Substitutions in an antibody Fv against cytidine deaminase

The target is cytidine deaminase: MKTAEMLRIAREVSENAYSPYSKVRVAAVLYGEDGVYTGVNVENASFGLTVCAERIAVFKAISEGKRKFAKMLIYSPNLLPYPCGACRQVLAEFFSEDFEIIVTNGIEEEKFTLGELLPFNFKL

The starting Fv, numbered sequentially along each chain, is: VH: QVQLVQSGAEVVKPGASVKVSCKASGYTFTDQIMHWVRQAPGQGLEWIGSIIPFDGRANYAQKFQGRATLTVDTSISTAYMELSRLRSDDTAVYYCTRYRNPIILTLDVWGKGTTVTVSS VL: DIVMTQTPLSLSVTPGQPASISCKSSQSLLDKYGNTDLSWYLQKPGQSPQSLIYKVSNRLSGVPDRFSGSGSGTDFTLKISRVEAEDVGVYYCGQESFLPFTFGSGTKVEIK

Predicted complex (target, then binder):
């Protein structure tokens, strides 16, 4: 699937974000086995209970029994939405070092492998 | 009592960086979003950005993207704002302020401000 | 970015008389949660801003009932029913509905 198509999907679903506290809207589009899985950030007043867009997309796919993934696009109209350390660690559970991650605000675009985002992460 | 105690005034040269601290007390630091707002002499209020102390996620006004860095140290309930490549028009009072959630939703507590003067 | 336009830029008010400050936004401040996060702040001389009103019309604890906020969509008003000496300062409206947060240019209130 092309980046432009993933961005189109991400723009559309980002309107479903629940972020009344930070006001930041983030969407993730996970591409792999027979389709795409989307997620948006869902904030909680207790911020430890907040779930990021990328985790929702991954958890939806995993809960449907999918295991093979090619790339993820992460979009926000508000900022360049680099995944936080916790989200990088969750992605590392399921994705290889060469898994492609695209971060965009709709104007600027940065591409990484997961290995590039985790050079200092803990490995057992 | 809820308090935000900011670091002291700074005089810096153009091109340098400054780091302002904001120590919070009287509430659970990780439960509320911290914002930074500046006020140039004789001017109004300008929003710089915000940070969620729980996970360190920061967000910036476009004007400050790439120059401002917001961080927290939750072990000492302290927020930081660093501004790099300073220019004379960065001379301002810099405020930390708490965004009160979930019901009220306003900047309800403000620090006293930190005067940053950029002078050649 | 949402532009917040305040009028007037300054007021000189006889003590005990009413004052009214207008704030207009360049787009509706009603968000998808049904909230309108329009706040009013007062900055007294030499002090930090303090919040007076949140969500258009709600007074913060300790704010006198002579302060009232109203409005919807793009048009908002702060009224002071009887201006007192302690009300001197610069009043700002601010919108917190959308990023980036933006503020009006301020209205300076003085006593005659």
């Amino acid at each position: 699937m092309k980046t432009a198509e993933m961005l189109r999907i991400a723009r559309e679903v980002s309107e479903n974000a629940y972020s009344p506290y930070s006001k930041v809207r983030v969407a993730a589009v996970l591409y792999g086995e027979d389709g795409v899985y989307t997620g948006v950030n869902v904030e909680n007043a207790s911020f430890g209970l907040t779930v990021c867009a990328e985790r929702i997309a991954v958890f939806k796919a995993i809960s449907e029994g999918k295991r093979k993934f090619a790339k993820m696009l992460i979009y926000s109209p508000n900022l360049l939405p680099y995944p936080c350390g916790a989200c990088r660690q969750v992605l590392a559970e399921f994705f290889s070092e060469d898994f492609e991650i695209i971060v965009t605000n709709g104007i600027e675009e940065e591409k990484f492998t997961l290995g590039e985002l985790l050079p200092f992460n803990f490995k057992l | 009592q809820v308090q935000l105690v900011q670091s002291g005034a700074e005089v810096v040269k153009p091109g340098a960086s400054v780091k302002v601290s904001c120590k919070a007390s009287g509430y659970t630091f990780t439960d509320q979003i911290m914002h930074w707002v500046r006020q140039a002499p004789g001017q109004g209020l300008e929003w710089i950005g915000s940070i969620i102390p729980f996970d360190g996620r920061a967000n910036y006004a476009q004007k400050f993207q790439g120059r401002a860095t917001l961080t927290v140290d939750t072990s000492i309930s302290t927020a930081y704002m660093e501004l790099s490549r300073l220019r004379s028009d960065d001379t301002a009072v810099y405020y930390c302020t708490r965004y009160r959630n979930p019901i009220i939703l306003t900047l309800d507590v403000w620090g006293k401000g930190t005067t940053v003067t950029v002078s050649s | 970015d949402i532009v917040m336009t305040q009028t007037p830029l300054s007021l000189s008010v006889t003590p005990g008389q009413p004052a009214s400050i207008s704030c207009k936004s360049s787009q509706s401040l009603l968000d998808k949660y049904g909230n309108t996060d329009l706040s009013w702040y007062l900055q007294k001389p030499g002090q930090s801003p303090q919040s007076l009103i949140y969500k258009v019309s709600n007074r913060l604890s300790g704010v006198p009932d002579r302060f009232s906020g109203s409005g919807s969509g793009t048009d908002f008003t702060l009224k002071i029913s009887r201006v007192e000496a302690e009300d001197v300062g610069v009043y700002y409206c601010g919108q917190e509905s959308f990023l980036p947060f933006t503020f009006g240019s301020g209205t300076k209130v003085e006593i005659k």

All structures and binding outcomes here are computed predictions, not measurements.

Round 1 changes VH proline 102 to isoleucine and VL phenylalanine 101 to glutamate, which is predicted to hurt binding badly. In the starting design, Pro102 of CDR-H3 rests against target Tyr21 and Ala45, and Phe101 of CDR-L3 against target Lys23. The mutant cannot be placed with confidence, so the starting design remains the template, the best so far on which each round builds.

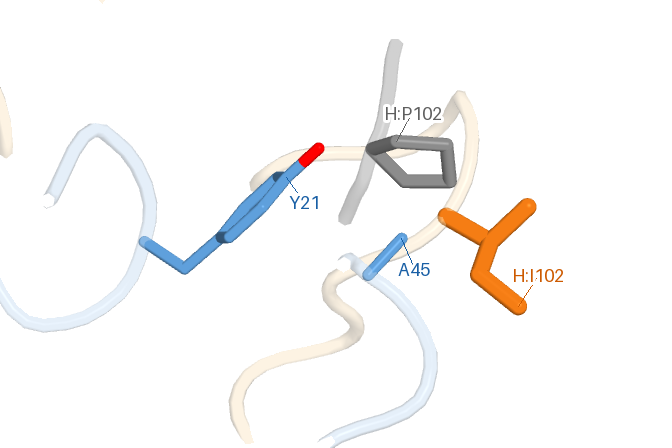
VH proline 102 to isoleucine beside target Tyr21 and Ala45, with the old side chain gray, the new one orange and the target blue. Dashes in these pictures mark polar contacts in a single prediction; some don't hold up in repeat predictions, and the text doesn't count them.

In round 2, the mutant with VH arginine 57 to methionine and VL tyrosine 33 to aspartate is expected to bind more avidly than the template. Arg57 in CDR-H2 only grazes target Glu43, whereas Met57 reaches Val24 and Leu79, suitably nonpolar partners. In CDR-L1, Asp33 keeps target Tyr18 but gives up the tyrosine's backbone hydrogen bonds and its packing on Ser19 and Pro20. VL Lys32 also trades backbone bonds for packing on target Glu15. The new hydrophobic contact may outweigh these losses, and both substitutions enter the template.

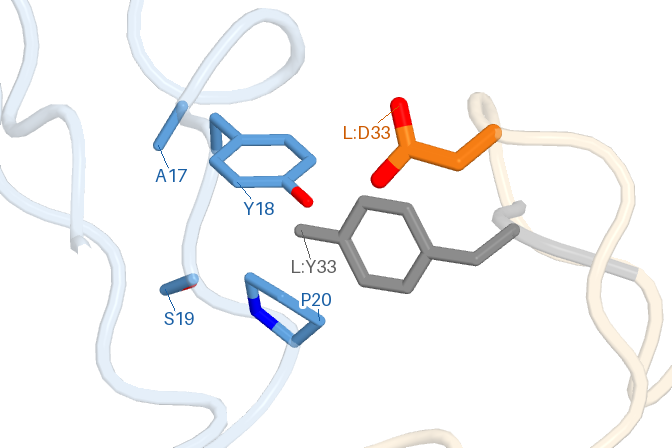
VL tyrosine 33 to aspartate, with target Ala17, Tyr18, Ser19 and Pro20.

For round 3, VH methionine 57 to tryptophan with VH tyrosine 99 to aspartate, the prediction is a large loss of affinity. Trp57 keeps target Val24, exchanges Leu79 for Val26 and hydrogen-bonds to the Tyr82 backbone. In CDR-H3, Tyr99 packs against and hydrogen-bonds to target Lys23, but Asp99 does neither, despite its complementary charge. Losing the ring may be the greater cost.

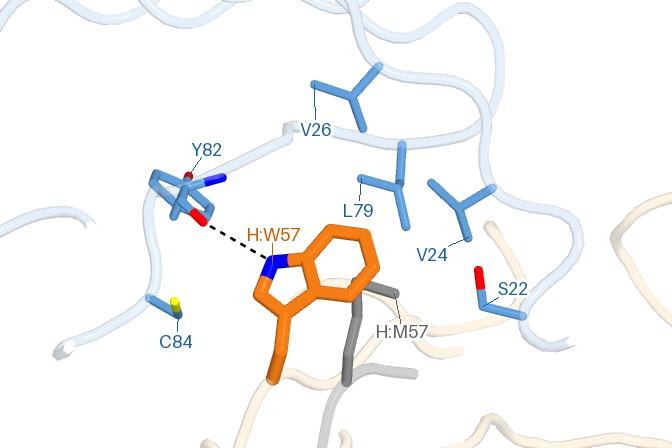
VH methionine 57 to tryptophan, with target Val24, Val26, Leu79 and Tyr82.

Round 4 changes VH phenylalanine 54 to asparagine and VL aspartate 33 back to tyrosine, and is predicted to hurt binding. Tyr33 recovers its original contacts, while Asn54 in CDR-H2 keeps target Phe47 but loses Gly48, and VH Met57 slips off Val24. An amide is probably a poor stand-in for a ring here, though the reversion may contribute.

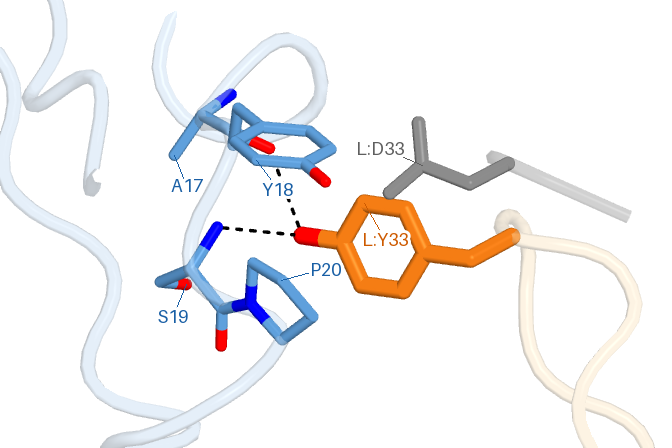
VL aspartate 33 to tyrosine, with target Ala17, Tyr18, Ser19 and Pro20.

The round 5 mutant, VH isoleucine 52 to valine with VL leucine 99 to valine, is expected to bind less avidly than the template. Each side chain loses one carbon and one partner: target Ser22 for Val52 in CDR-H2, and target Val24 for Val99 in CDR-L3. Both remain hydrophobic, which suggests that reach matters.

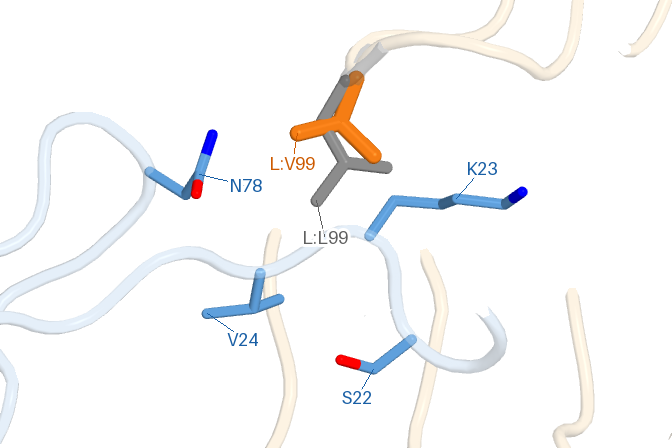
VL leucine 99 to valine, with target Ser22, Lys23, Val24 and Asn78.

Round 6 takes VH isoleucine 52 to glycine and VL leucine 99 to phenylalanine, and the predicted outcome is a steep fall in affinity. No reliable complex emerges. Glycine removes the side chain that meets target Phe47, and a ring may be too bulky for the leucine's place among target Lys23, Val24 and Asn78.

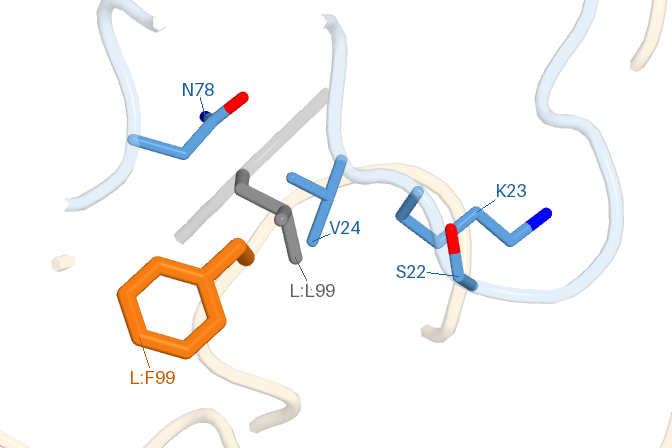
VL leucine 99 to phenylalanine, with target Ser22, Lys23, Val24 and Asn78.

In round 7, changing VH tyrosine 99 to glutamate and VH leucine 107 to phenylalanine is predicted to weaken binding greatly. Position 107 makes no lasting target contact in either form. Glu99 abandons target Lys23 and only brushes Pro20 and Tyr21, while VH Asn101 loses Tyr21 and VL Asp33 loses Tyr18. As with aspartate, an acid seems unable to replace the ring.

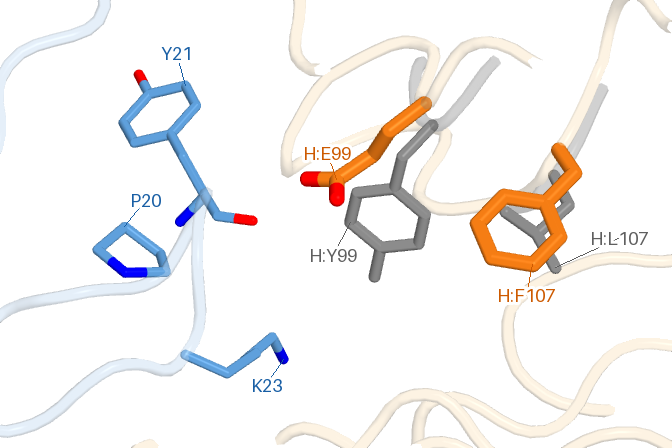
VH tyrosine 99 to glutamate and leucine 107 to phenylalanine, with target Pro20, Tyr21 and Lys23.

Round 8's mutant, VH aspartate 31 to leucine with VH leucine 105 to phenylalanine, is expected to bind far less avidly than the template. Position 31 in CDR-H1 stays at the fringe near target Phe47, and Phe105 in CDR-H3 meets Tyr21 as the leucine does. VH Tyr99 loses its hydrogen bond to target Lys23, but the contacts hardly explain so large a drop.

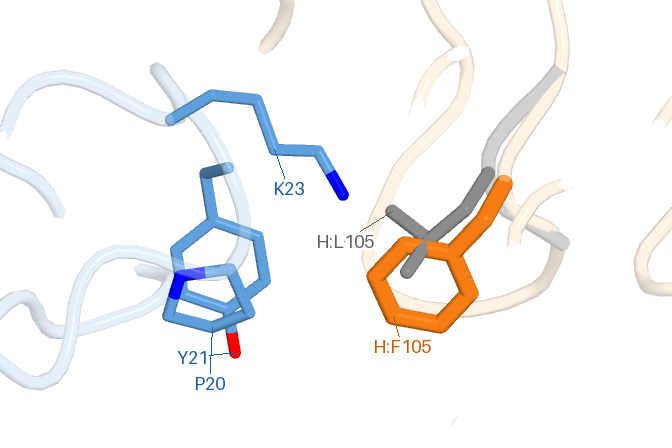
VH leucine 105 to phenylalanine, with target Pro20, Tyr21 and Lys23.

For round 9, VH alanine 58 to tryptophan with VL lysine 32 to histidine, the computed outcome is a loss of affinity. Trp58 in CDR-H2 skims target Leu79 just as alanine does, and His32 still meets target Glu15, though with little positive charge. VH Met57 loses Leu79 and VH Ile52 loses Ser22, so the indole may disturb its own loop.

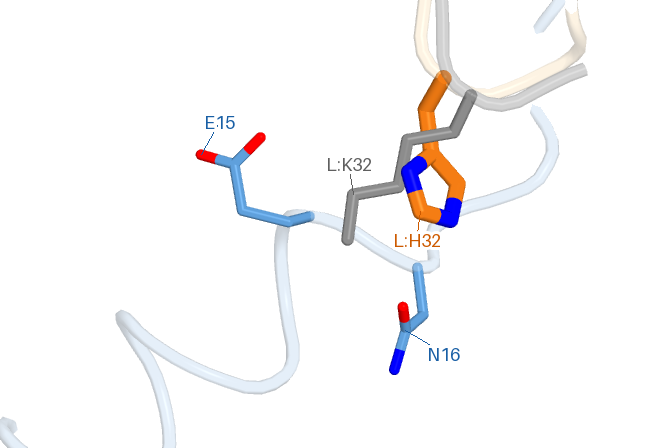
VL lysine 32 to histidine, with target Glu15 and Asn16.

Round 10 changes VL aspartate 37 to proline and VL leucine 99 to tryptophan, which is predicted to damage binding severely. The model finds no convincing arrangement. Proline cannot make the salt bridge from Asp37 in CDR-L1 to target Lys23, and tryptophan may crowd the leucine's site beside that same lysine.

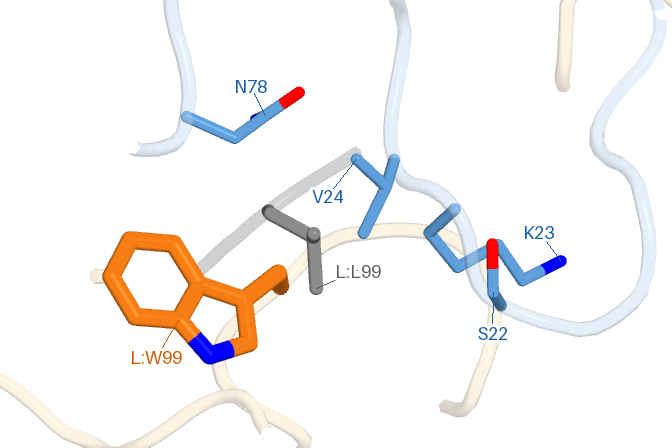
VL leucine 99 to tryptophan, with target Ser22, Lys23, Val24 and Asn78.

In round 11, the mutant with VL lysine 32 to serine and VL aspartate 37 to isoleucine is expected to bind less avidly than the template. Ser32 leaves target Glu15, and Ile37 loses the salt bridge to Lys23. That lysine pairs with VL Asp31 instead, and parts from VH Tyr99 and VL Phe101. Asp37 thus appears to hold it between the aromatic rings.

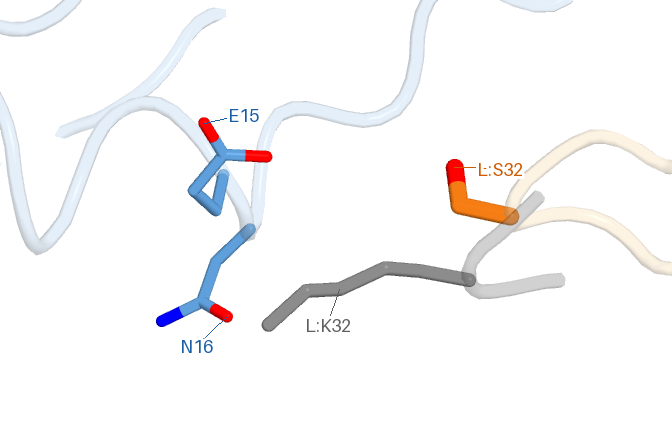
VL lysine 32 to serine, with target Glu15 and Asn16.

Round 12 pairs VL serine 97 to glutamate with VL leucine 99 to tryptophan, for a large predicted loss of affinity. Glu97 in CDR-L3 stays as marginal to target Lys23 as the serine. Trp99 retains only target Asn78, losing Lys23 and Val24, and VH Met57 loses Val24 too. Poor steric fit would account for all three aromatic variants at VL 99.

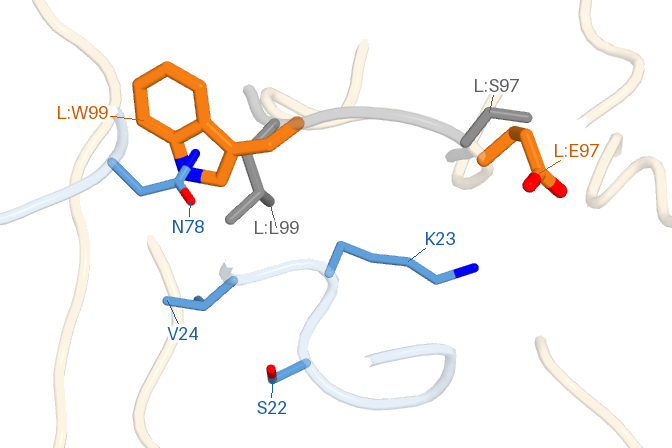
VL leucine 99 to tryptophan and serine 97 to glutamate, with target Ser22, Lys23, Val24 and Asn78.

In round 13, changing VH tyrosine 99 to phenylalanine and VH asparagine 101 to methionine is predicted to help binding. Phe99 cannot hydrogen-bond to target Lys23 but still lies against it and adds Tyr21, so the ring seems to matter more than the hydroxyl. Asn101 in CDR-H3 meets only target Tyr21, whereas the longer, nonpolar Met101 also reaches Ala45 and Phe47. Both are carried into the template.

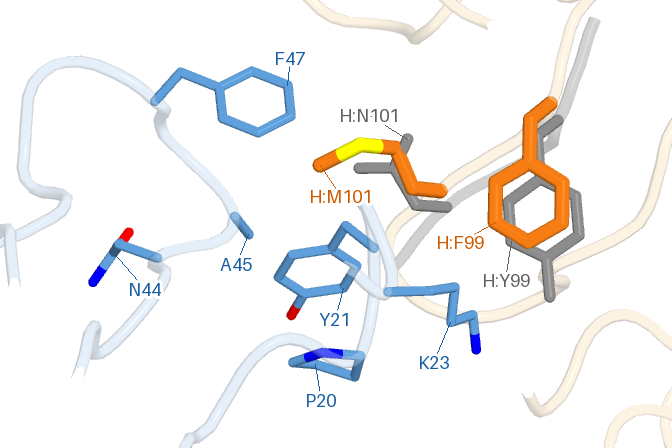
VH asparagine 101 to methionine and tyrosine 99 to phenylalanine, with target Tyr21, Lys23, Ala45 and Phe47.

The round 14 mutant, VH isoleucine 52 to valine with VH alanine 58 to leucine, is expected to bind less avidly than the template. Val52 still meets target Phe47, and position 58 remains peripheral to Leu79. The contacts do not explain the loss, although both substitutions echo earlier unfavorable ones.

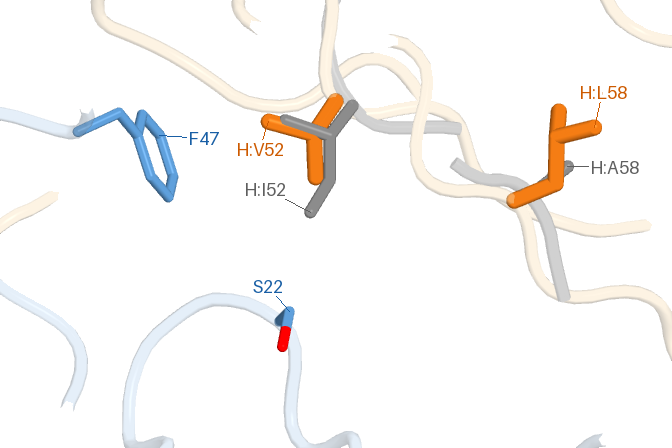
VH isoleucine 52 to valine and alanine 58 to leucine, with target Ser22 and Phe47.

For round 15, VH isoleucine 33 to leucine with VH isoleucine 52 to serine, the prediction is reduced affinity. Leu33 in CDR-H1 preserves the contacts with target Tyr21, Ser22 and Phe47, but the small, polar Ser52 scarcely reaches Phe47. That lost packing is the likelier cause.

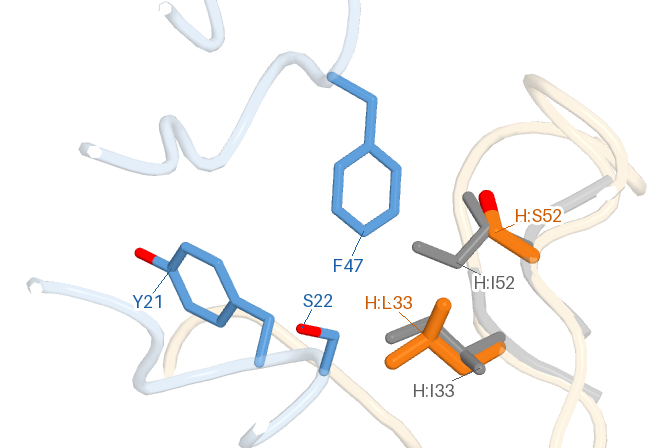
VH isoleucine 33 to leucine and isoleucine 52 to serine, with target Tyr21, Ser22 and Phe47.

Round 16 changes VH asparagine 59 to valine and VH isoleucine 103 to lysine, and is predicted to strengthen binding. Asn59 in CDR-H2 rests on target Leu79, while Val59 moves to Val24 and Asn78, adding nonpolar surface beside the patch VH Met57 covers. Position 103 in CDR-H3 has no stable contact either way, so valine is the more obvious contributor, though it is not tested alone. Both join the template.

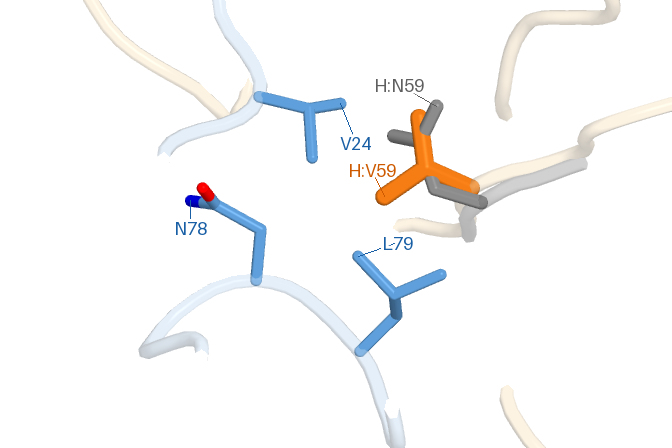
VH asparagine 59 to valine, with target Val24, Asn78 and Leu79.

In round 17, the mutant with VH methionine 101 to glycine and VL glutamate 96 to glycine is expected to bind far less avidly than the template. Gly96 in CDR-L3 keeps the backbone hydrogen bond to target Lys23. Gly101, however, forfeits target Tyr21, Ala45 and Phe47, and VH Phe99 comes off Lys23. Lost packing and looser loops could both contribute.

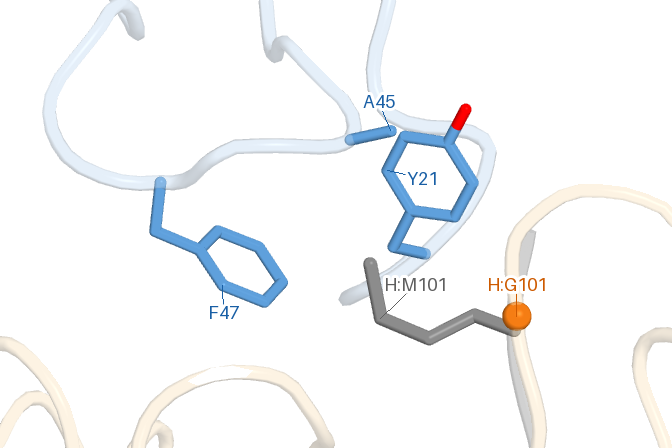
VH methionine 101 to glycine, with target Tyr21, Ala45 and Phe47.

The best design is the round 16 template, with VH Met57, Val59, Phe99, Met101 and Lys103, and VL Asp33. It is confidently modelled and predicted to bind far better than the start: VH: QVQLVQSGAEVVKPGASVKVSCKASGYTFTDQIMHWVRQAPGQGLEWIGSIIPFDGMAVYAQKFQGRATLTVDTSISTAYMELSRLRSDDTAVYYCTRFRMPKILTLDVWGKGTTVTVSS VL: DIVMTQTPLSLSVTPGQPASISCKSSQSLLDKDGNTDLSWYLQKPGQSPQSLIYKVSNRLSGVPDRFSGSGSGTDFTLKISRVEAEDVGVYYCGQESFLPFTFGSGTKVEIK

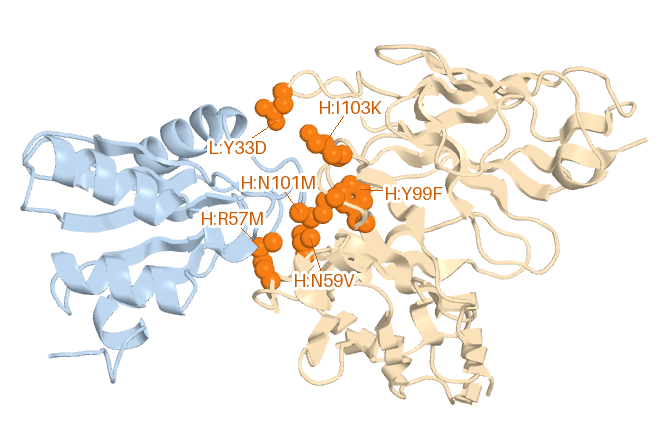
The final complex, with the target pale blue, the Fv pale orange and side chains that differ from the start as orange spheres.

The predictions favor hydrophobic cover for target Tyr21, Ala45 and Phe47, supplied by VH Ile33, Ile52, Phe54, Met101, Pro102 and Leu105. Around target Val24, Asn78 and Leu79, they favor medium-sized nonpolar side chains: VH Met57, VH Val59 and VL Leu99. Target Lys23 seems to want an acid at VL 37, rings at VH 99 and VL 101, and a backbone hydrogen bond from VL 96. At the edge, VL Lys32 meets target Glu15 and Asn16, and VL Asp33 meets Tyr18.

Since every substitution comes paired, single preferences are inferences. Still, the predictions argue against acids in place of those two rings, anything smaller than isoleucine at VH 52, bulk at VH 58, valine or aromatics at VL 99, and giving up the VL Asp37 salt bridge or the packing of VH Met101.